Reshaping a minibinder for a Thermodesulfovibrio nucleotidyltransferase domain

A tryptophan on an accessible strand is the landmark of this site, which also offers a nonpolar helical patch and several charged side chains. The target is a nucleotidyltransferase domain-containing protein from an unclassified Thermodesulfovibrio, possibly just one domain of it.

Target sequence: MKTYFYIKLTNKLSELIEKIKVLYKENLIAIVLFGSAARGDFSQSSDIDLLLILKDSIESKRQRILDFYEKVGYEFENHFLSPIILTQKELSEYFPFCVGILKDHKVLYDDENIVGELIKMIDKKKQNKEIIEKEFKGMTYWIIK

Starting minibinder, 63 residues: EIVVFYFSDSDRFFVYRREDGTPSHRVPSSLVKDLVDALDRGDEDAAAEALRRLLDEARRRFR

Predicted starting complex, target first:
Amino acid sequence: MKTYFYIKLTNKLSELIEKIKVLYKENLIAIVLFGSAARGDFSQSSDIDLLLILKDSIESKRQRILDFYEKVGYEFENHFLSPIILTQKELSEYFPFCVGILKDHKVLYDDENIVGELIKMIDKKKQNKEIIEKEFKGMTYWIIK
Amino acid sequence: EIVVFYFSDSDRFFVYRREDGTPSHRVPSSLVKDLVDALDRGDEDAAAEALRRLLDEARRRFR
């Protein structure tokens, strides 16, 4: 069921997307919403969980987050922004996190279909039993071969 | 082999690499290992206890 806070957030998402696009311009490959903000059970206390993919960066992951907060802000619509900011080449190293993140996601921007191709690869690995999805007492987990 | 856990209540992910016991994100890797080992052998009681311990430790550190 979609919450009031989810509906309020989704009505404003274009503003957030525009701020992020202004910051990164042509360096921005993708913006992916995940967690409760993507599922719809978004509450008053929920963070806005974001995966950002950039073409390239010489900065540390910590510095990327600091730059994001300086230009976009710590909060949006009274919810804390919680970005994970990766480059395209770092996706292979962070592939296990991507498997989990993309369980419940909403693609807000995907230049050149990079996230789309990542999803296809994950689905193929699930079909081939290279990724096995399981559940235990409401917790979802994956075995990646 | 890699095991990834997702906890929807907190939107947190834990990654465990069997080969080197990948460091947890703010919890001891031994707690994640206990859960993985119990799930592997099908010991539901041990898995439930390991999950409870992992969630309690995460709650203490990241209120």

Every structure and every change in binding described here is computed, with nothing measured in the lab. Each round makes replacements in the best binder so far, called the reference. Residues belong to the binder unless marked as the target's.

Round 1 makes S8R/S24I in two loops. The backbone of S8 hydrogen-bonds to target R39, while S24 has no lasting contact. Does the pair improve predicted recognition of the target?

Result: No, predicted recognition worsens, and the starting design remains the reference. R8 forms a salt bridge with target D41, but lies against the like-charged target R39 and loses the backbone bond. I24 meets target F97. Either replacement could be responsible.

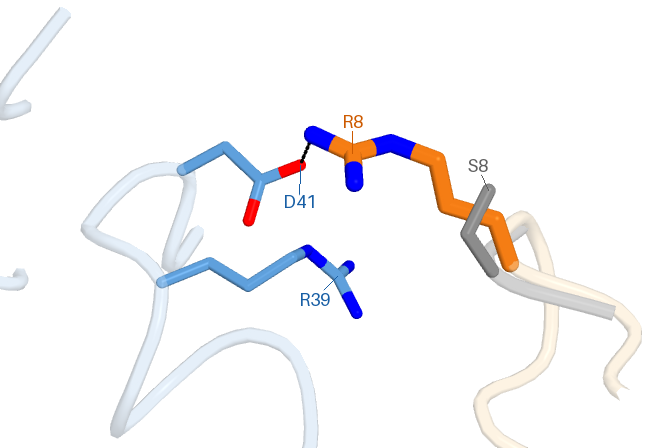
S8R beside target R39 and D41, with the old side chain gray, the new one orange and target residues blue. In every panel, a dashed line is a polar contact in that particular model; the description keeps to bonds found in a majority of the models.

Round 2 tries S8R/F13P/S24I. F13, on the second strand, rests against target F34, F97, G100 and I101. Is this variant predicted to be a stronger partner than the reference?

Result: No, a weaker one in the prediction, with no reliable placement on the target. Proline removes the aromatic ring and a backbone hydrogen-bond donor, so it may disturb the strand.

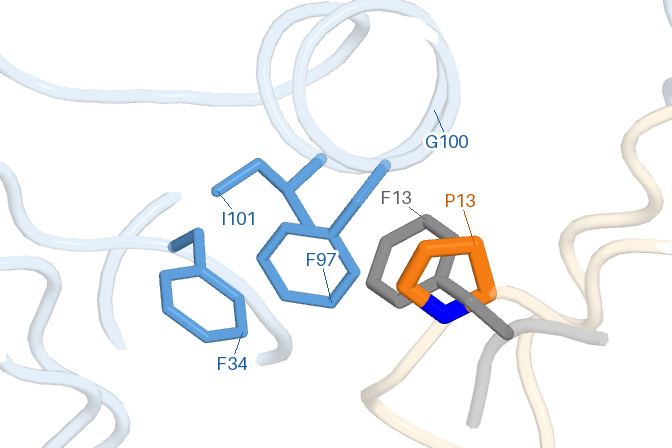
F13P with target F34, F97, G100 and I101.

Round 3 makes V4A/V15S. V4, on the first strand, touches target P96 and W142, and V15, on the second, touches target P96 and F97. Would the modelled complex be more or less stable?

Result: About equally stable in the model, so the reference stays. Both side chains lose their packing, but A4 keeps the backbone bond to target W142. Y6 settles against target G100 and I101, and F13 against target P96, which may compensate.

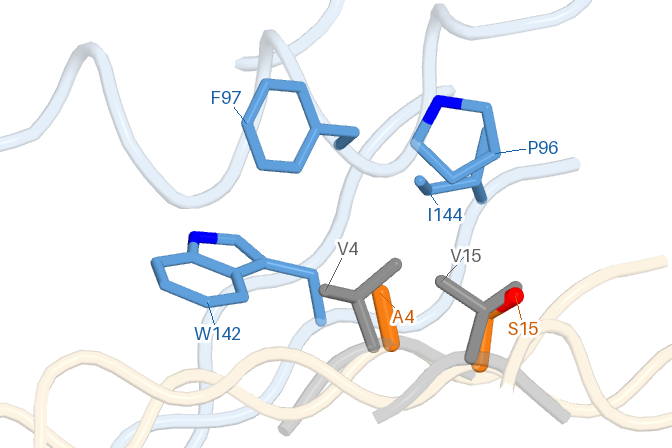
V4A/V15S with target P96, F97, W142 and I144.

Round 4 tests F7W/F13D. F7 lies on the first strand against target M139, and F13 covers the nonpolar patch around target F97. Is the variant likely to gain or lose affinity?

Result: It is predicted to lose a great deal, and its bound position is uncertain. Putting a charge into a nonpolar patch is a plausible cause, though the bulkier W7 may contribute.

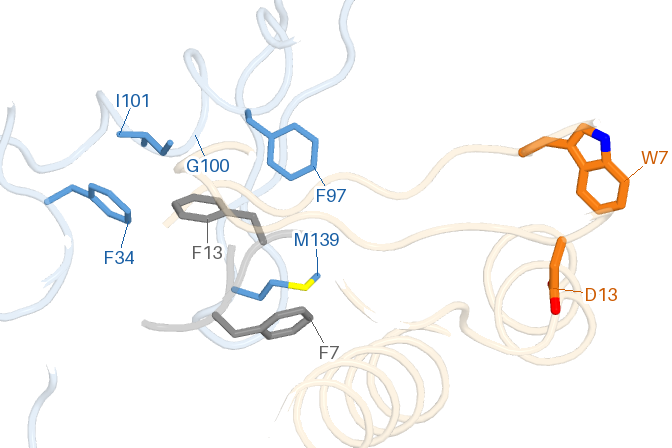
F7W/F13D laid onto the earlier design's pose, with target F34, F97, G100, I101 and M139.

Round 5 makes E1M/S24I/D34A. The terminal E1 touches target I143 and forms a salt bridge with target K145. Neither S24 nor D34, on the first helix, has a steady contact. Is the prediction a stronger binder, a weaker one or no change?

Result: A weaker predicted binder, with no dependable pose to explain why. The loss of E1's charge could matter, as could I24, which is shared with two earlier setbacks.

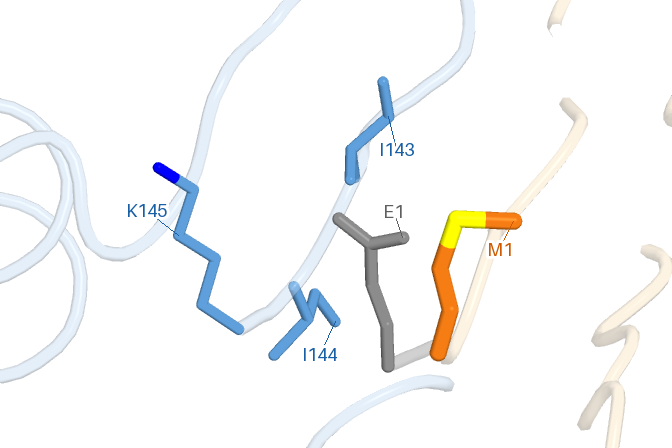
E1M with target I143, I144 and K145.

Round 6 tries F13A/L51V, shrinking both the ring over target F97 and a second-helix leucine that touches target F136 and M139. Does predicted recognition improve?

Result: No, predicted recognition is about the same, and the pair is not kept. A13 retains only target F97, and V51 only target M139. Y6 again picks up target G100 and I101, perhaps covering for the missing ring.

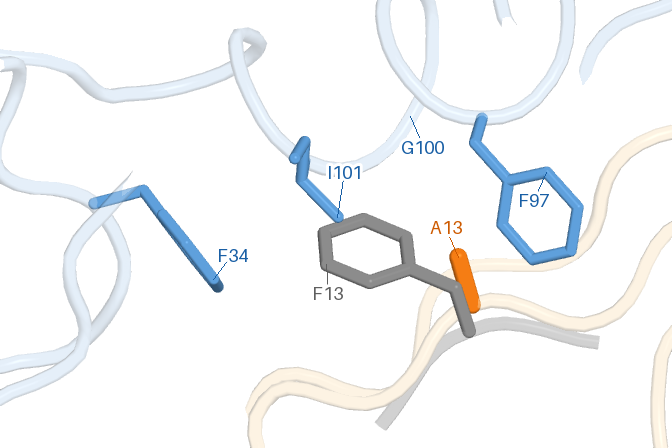
F13A with target F34, F97, G100 and I101.

Round 7 makes Y6M/L51Y. Y6, on the first strand, hydrogen-bonds to target R39 and touches target K103 and W142, while L51 meets target F136 and M139. Should the target be expected to find this a stronger partner?

Result: No, it is predicted to be weaker. M6 keeps the packing but cannot make the hydroxyl's bond, and Y51 touches only target M139. Hydrogen bonds from S8 to target R39 and from D11 to target S36 also disappear, suggesting that a polar network has loosened.

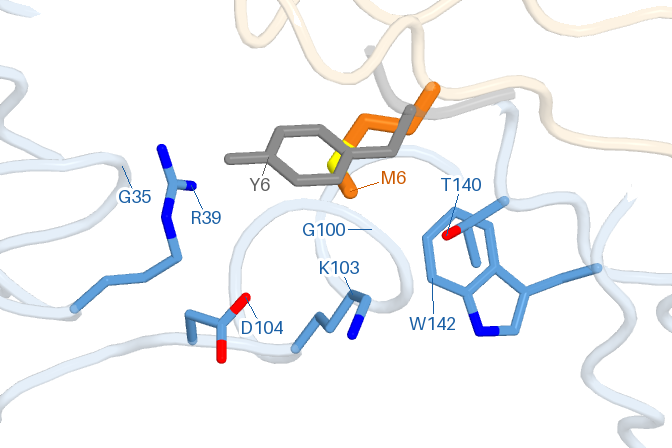
Y6M with nearby target residues, including R39, K103, T140 and W142.

Round 8 combines S8R/A48S/L51Y. S8 has its backbone bond to target R39. On the second helix, A48 touches target F136 and K137, and L51 touches target F136 and M139. Would the computed complex become more or less stable?

Result: More stable as computed, and this becomes the reference. R8 keeps the backbone bond this time and forms salt bridges with target D41 and D104. Y51 lies against target F136, K137 and M139 and hydrogen-bonds to the backbone of target K137, while S48 only grazes the surface. The added polar contacts probably help, but R8 and Y51 have each appeared in a losing combination, so the credit belongs to the set.

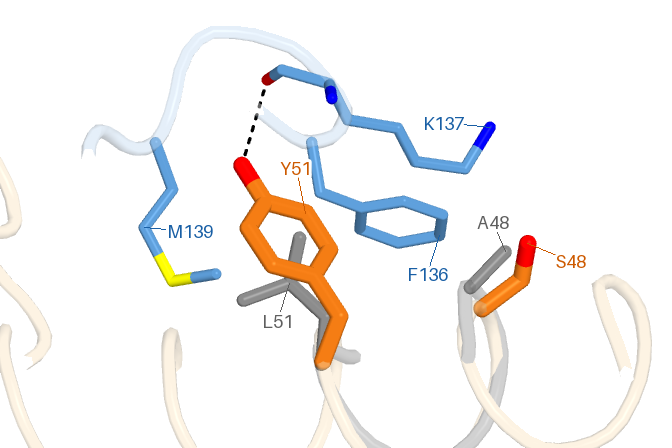
A48S/L51Y with target F136, K137 and M139.

Round 9 tests E1N/V4I/S48A. In the new reference, E1 touches target I143, V4 sits against target P96 and W142, and S48 skims target F136 and K137. Is affinity expected to rise or fall?

Result: It is expected to fall. I4 adds a contact with target I144, but N1 loses target I143 and A48 remains marginal. These contacts do not single out a cause.

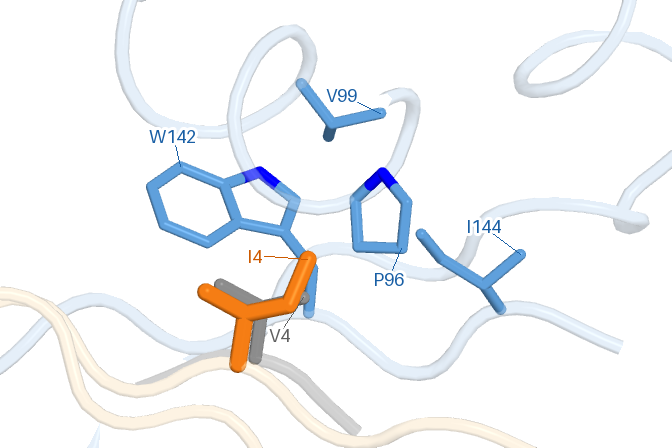
V4I with target P96, V99, W142 and I144.

Round 10 makes V4A/F13P, replacing the valine against target P96 and W142 and the ring over the target's F97 patch. Where does the prediction put it: stronger, weaker or unchanged?

Result: A much weaker predicted binder, with no trustworthy pose. Alanine has been tolerated at each position in other combinations, so proline's effect on the strand is the likelier cause.

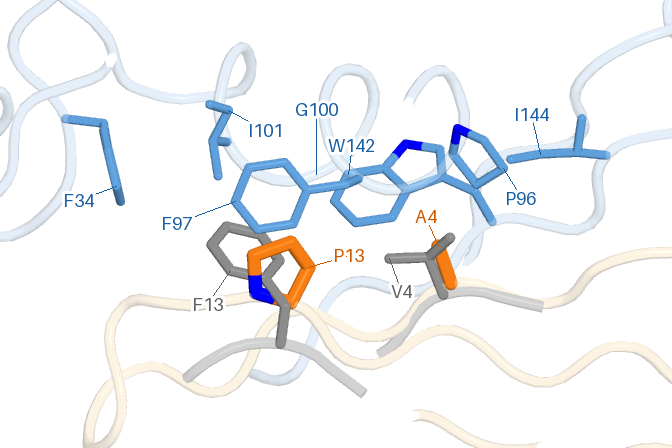
V4A/F13P with target F34, P96, F97, G100, I101, W142 and I144.

Round 11 tries I2V/V4A on the first strand. Both old side chains touch target P96, and their backbones pair with target I144 and W142, respectively. Does trimming them improve modelled recognition?

Result: No, modelled recognition worsens. V2 keeps its contacts, but A4 retains only its backbone bond. F13 also loses target F34 and I101, and V15 loses target F97. Unlike in round 3, no new packing appears, which may explain the difference.

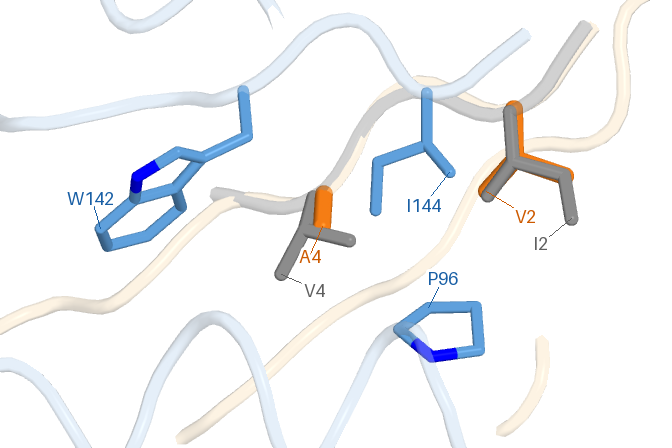
I2V/V4A with target P96, W142 and I144.

Round 12 makes F13P/S24I. In this reference, the loop residue S24 joins F13 in touching target F97. Does the prediction give the target a stronger partner?

Result: No, a far weaker one is predicted, and it cannot be placed with confidence. Every variant with P13 has fared poorly, consistent with this strand needing a regular backbone.

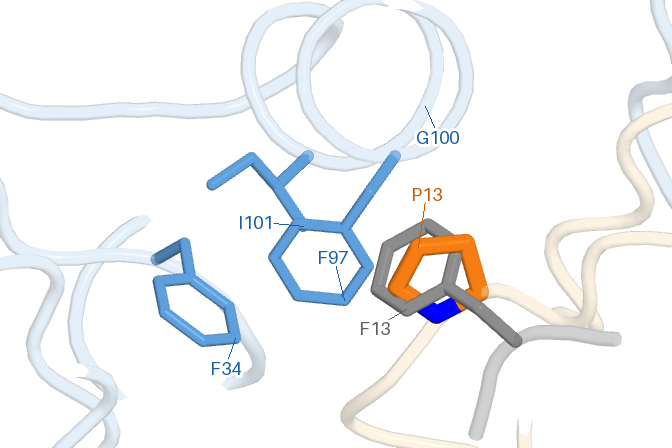
F13P beside target F34, F97, G100 and I101.

Round 13 tests Y6F/L39M. Y6 hydrogen-bonds to target R39 and leans on target W142, while the binder's L39, on the first helix, touches target F136 and Y141. Would the modelled complex gain or lose stability?

Result: It is modelled as much less stable. M39 keeps the leucine's contacts and F6 still meets target W142, but both position 6 and the R8 backbone lose their bonds to target R39. The same paired loss occurs in round 7, which points to the hydroxyl, although L39M is not tested alone.

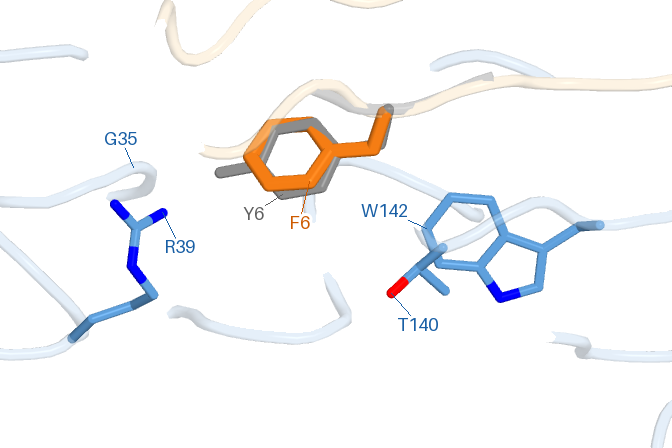
Y6F with target G35, R39, T140 and W142.

Round 14 makes F13Y/V15Y/A47G. F13 covers the nonpolar patch, V15 touches target P96 and F97, and A47, on the second helix, touches target F136. Is a gain or a loss of affinity expected?

Result: A large loss is predicted. Y13 hydrogen-bonds to the backbone of target I101 but leaves target F34. Y15 loses target F97, and G47 scarcely reaches target F136. Two tyrosines may crowd the patch, and glycine may loosen the helix.

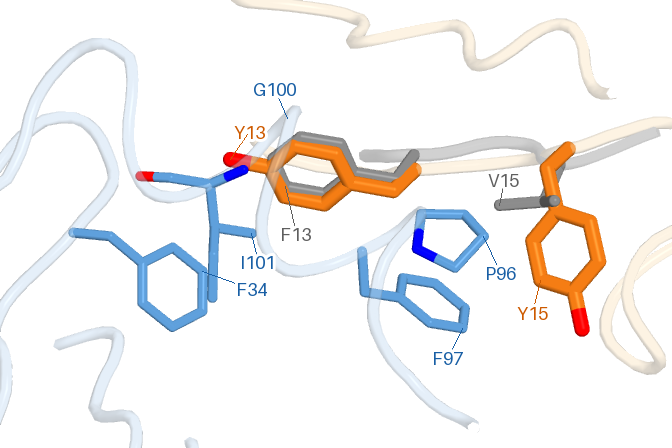
F13Y/V15Y with target F34, P96, F97, G100 and I101.

Round 15 tries F13Q/S24T, changing a strand residue and a loop residue that both touch target F97. Does the computed binder sort as stronger, weaker or unchanged?

Result: Essentially unchanged as computed, so the reference stands. Q13 touches target F97 and hydrogen-bonds to its backbone, while T24 loses contact. Y6 trades its bond to target R39 for packing against target G100, and E1 regains its salt bridge with target K145. These gains may offset the lost ring.

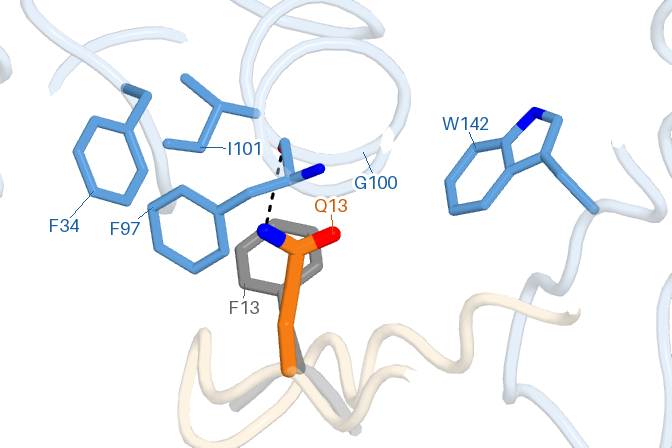
F13Q with target F34, F97, G100, I101 and W142.

Round 16 makes I2L/A47K. I2 touches target P96 and pairs with the backbone of target I144, and A47 rests on target F136. Does predicted recognition improve?

Result: Yes, predicted recognition improves, and this becomes the reference. Both new residues keep the old contacts. Elsewhere, the R8 backbone and Y51 gain hydrogen bonds to the backbone of target G138, while L39 leaves target F136. A closer fit around that target loop may explain the gain, though neither replacement can be credited alone.

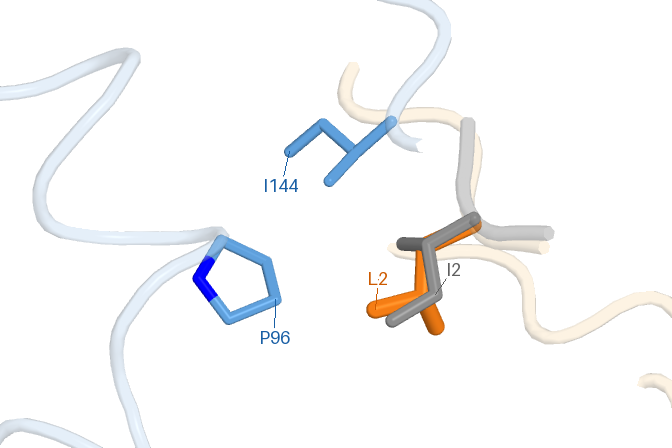
I2L with target P96 and I144.

Round 17 tests L2V/H25G. L2 meets target P96 and I144, while H25 sits in a loop without a steady contact. Is this predicted to be a stronger partner than the reference?

Result: Yes, a stronger one is predicted, and both replacements are kept. V2 makes the same contacts and G25 makes no lasting ones, so the contacts do not explain the gain. Valine suits strands and glycine may relax the loop, but V2 also appears in the losing round 11.

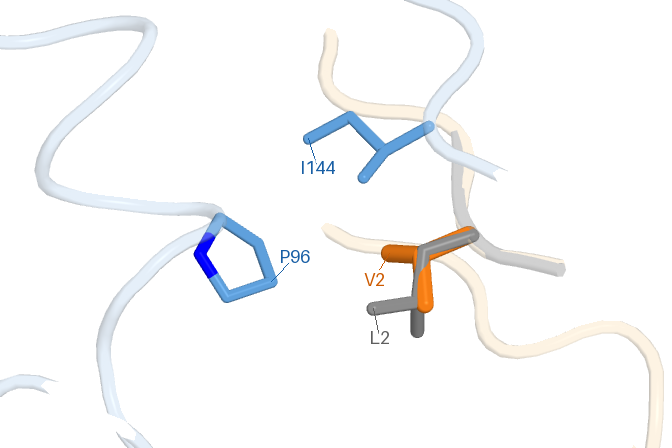
L2V with target P96 and I144.

The best design overall is that of round 17, which carries I2V/S8R/H25G/A47K/A48S/L51Y. It is predicted to bind far better than the start, with a confidently modelled interface.

Final sequence: EVVVFYFRDSDRFFVYRREDGTPSGRVPSSLVKDLVDALDRGDEDAKSEAYRRLLDEARRRFR

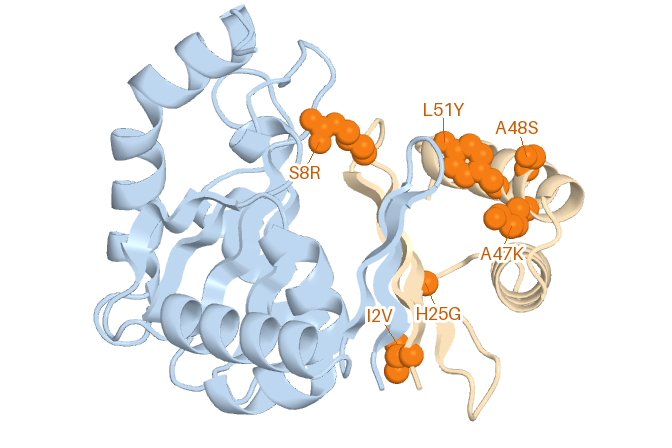
The final complex, with the target pale blue, the binder pale orange and side chains that differ from the start as orange spheres.

What does this target want from a binder? The predictions favor a first strand whose backbone at positions 2, 4 and 6 pairs with target I144, W142 and T140. Valines at 2 and 4 suit target P96, while F5 and F7 cover target M139. Around target R39, they favor tyrosine at 6, alongside D11 and an arginine at 8 that keeps its backbone bond while reaching target D104. On the second helix, tyrosine at 51, accompanied by S48 and K47, supplies both packing and a hydrogen bond along target F136 to M139.

Phenylalanine at 13 covers the target's F97 patch most fully, though alanine and glutamine are tolerated in variants where Y6 takes up some of the packing. The predictions argue against proline or aspartate at 13, paired tyrosines at 13 and 15, isoleucine at 24, and methionine or phenylalanine at 6. All of these preferences are inferred from replacements made in combination.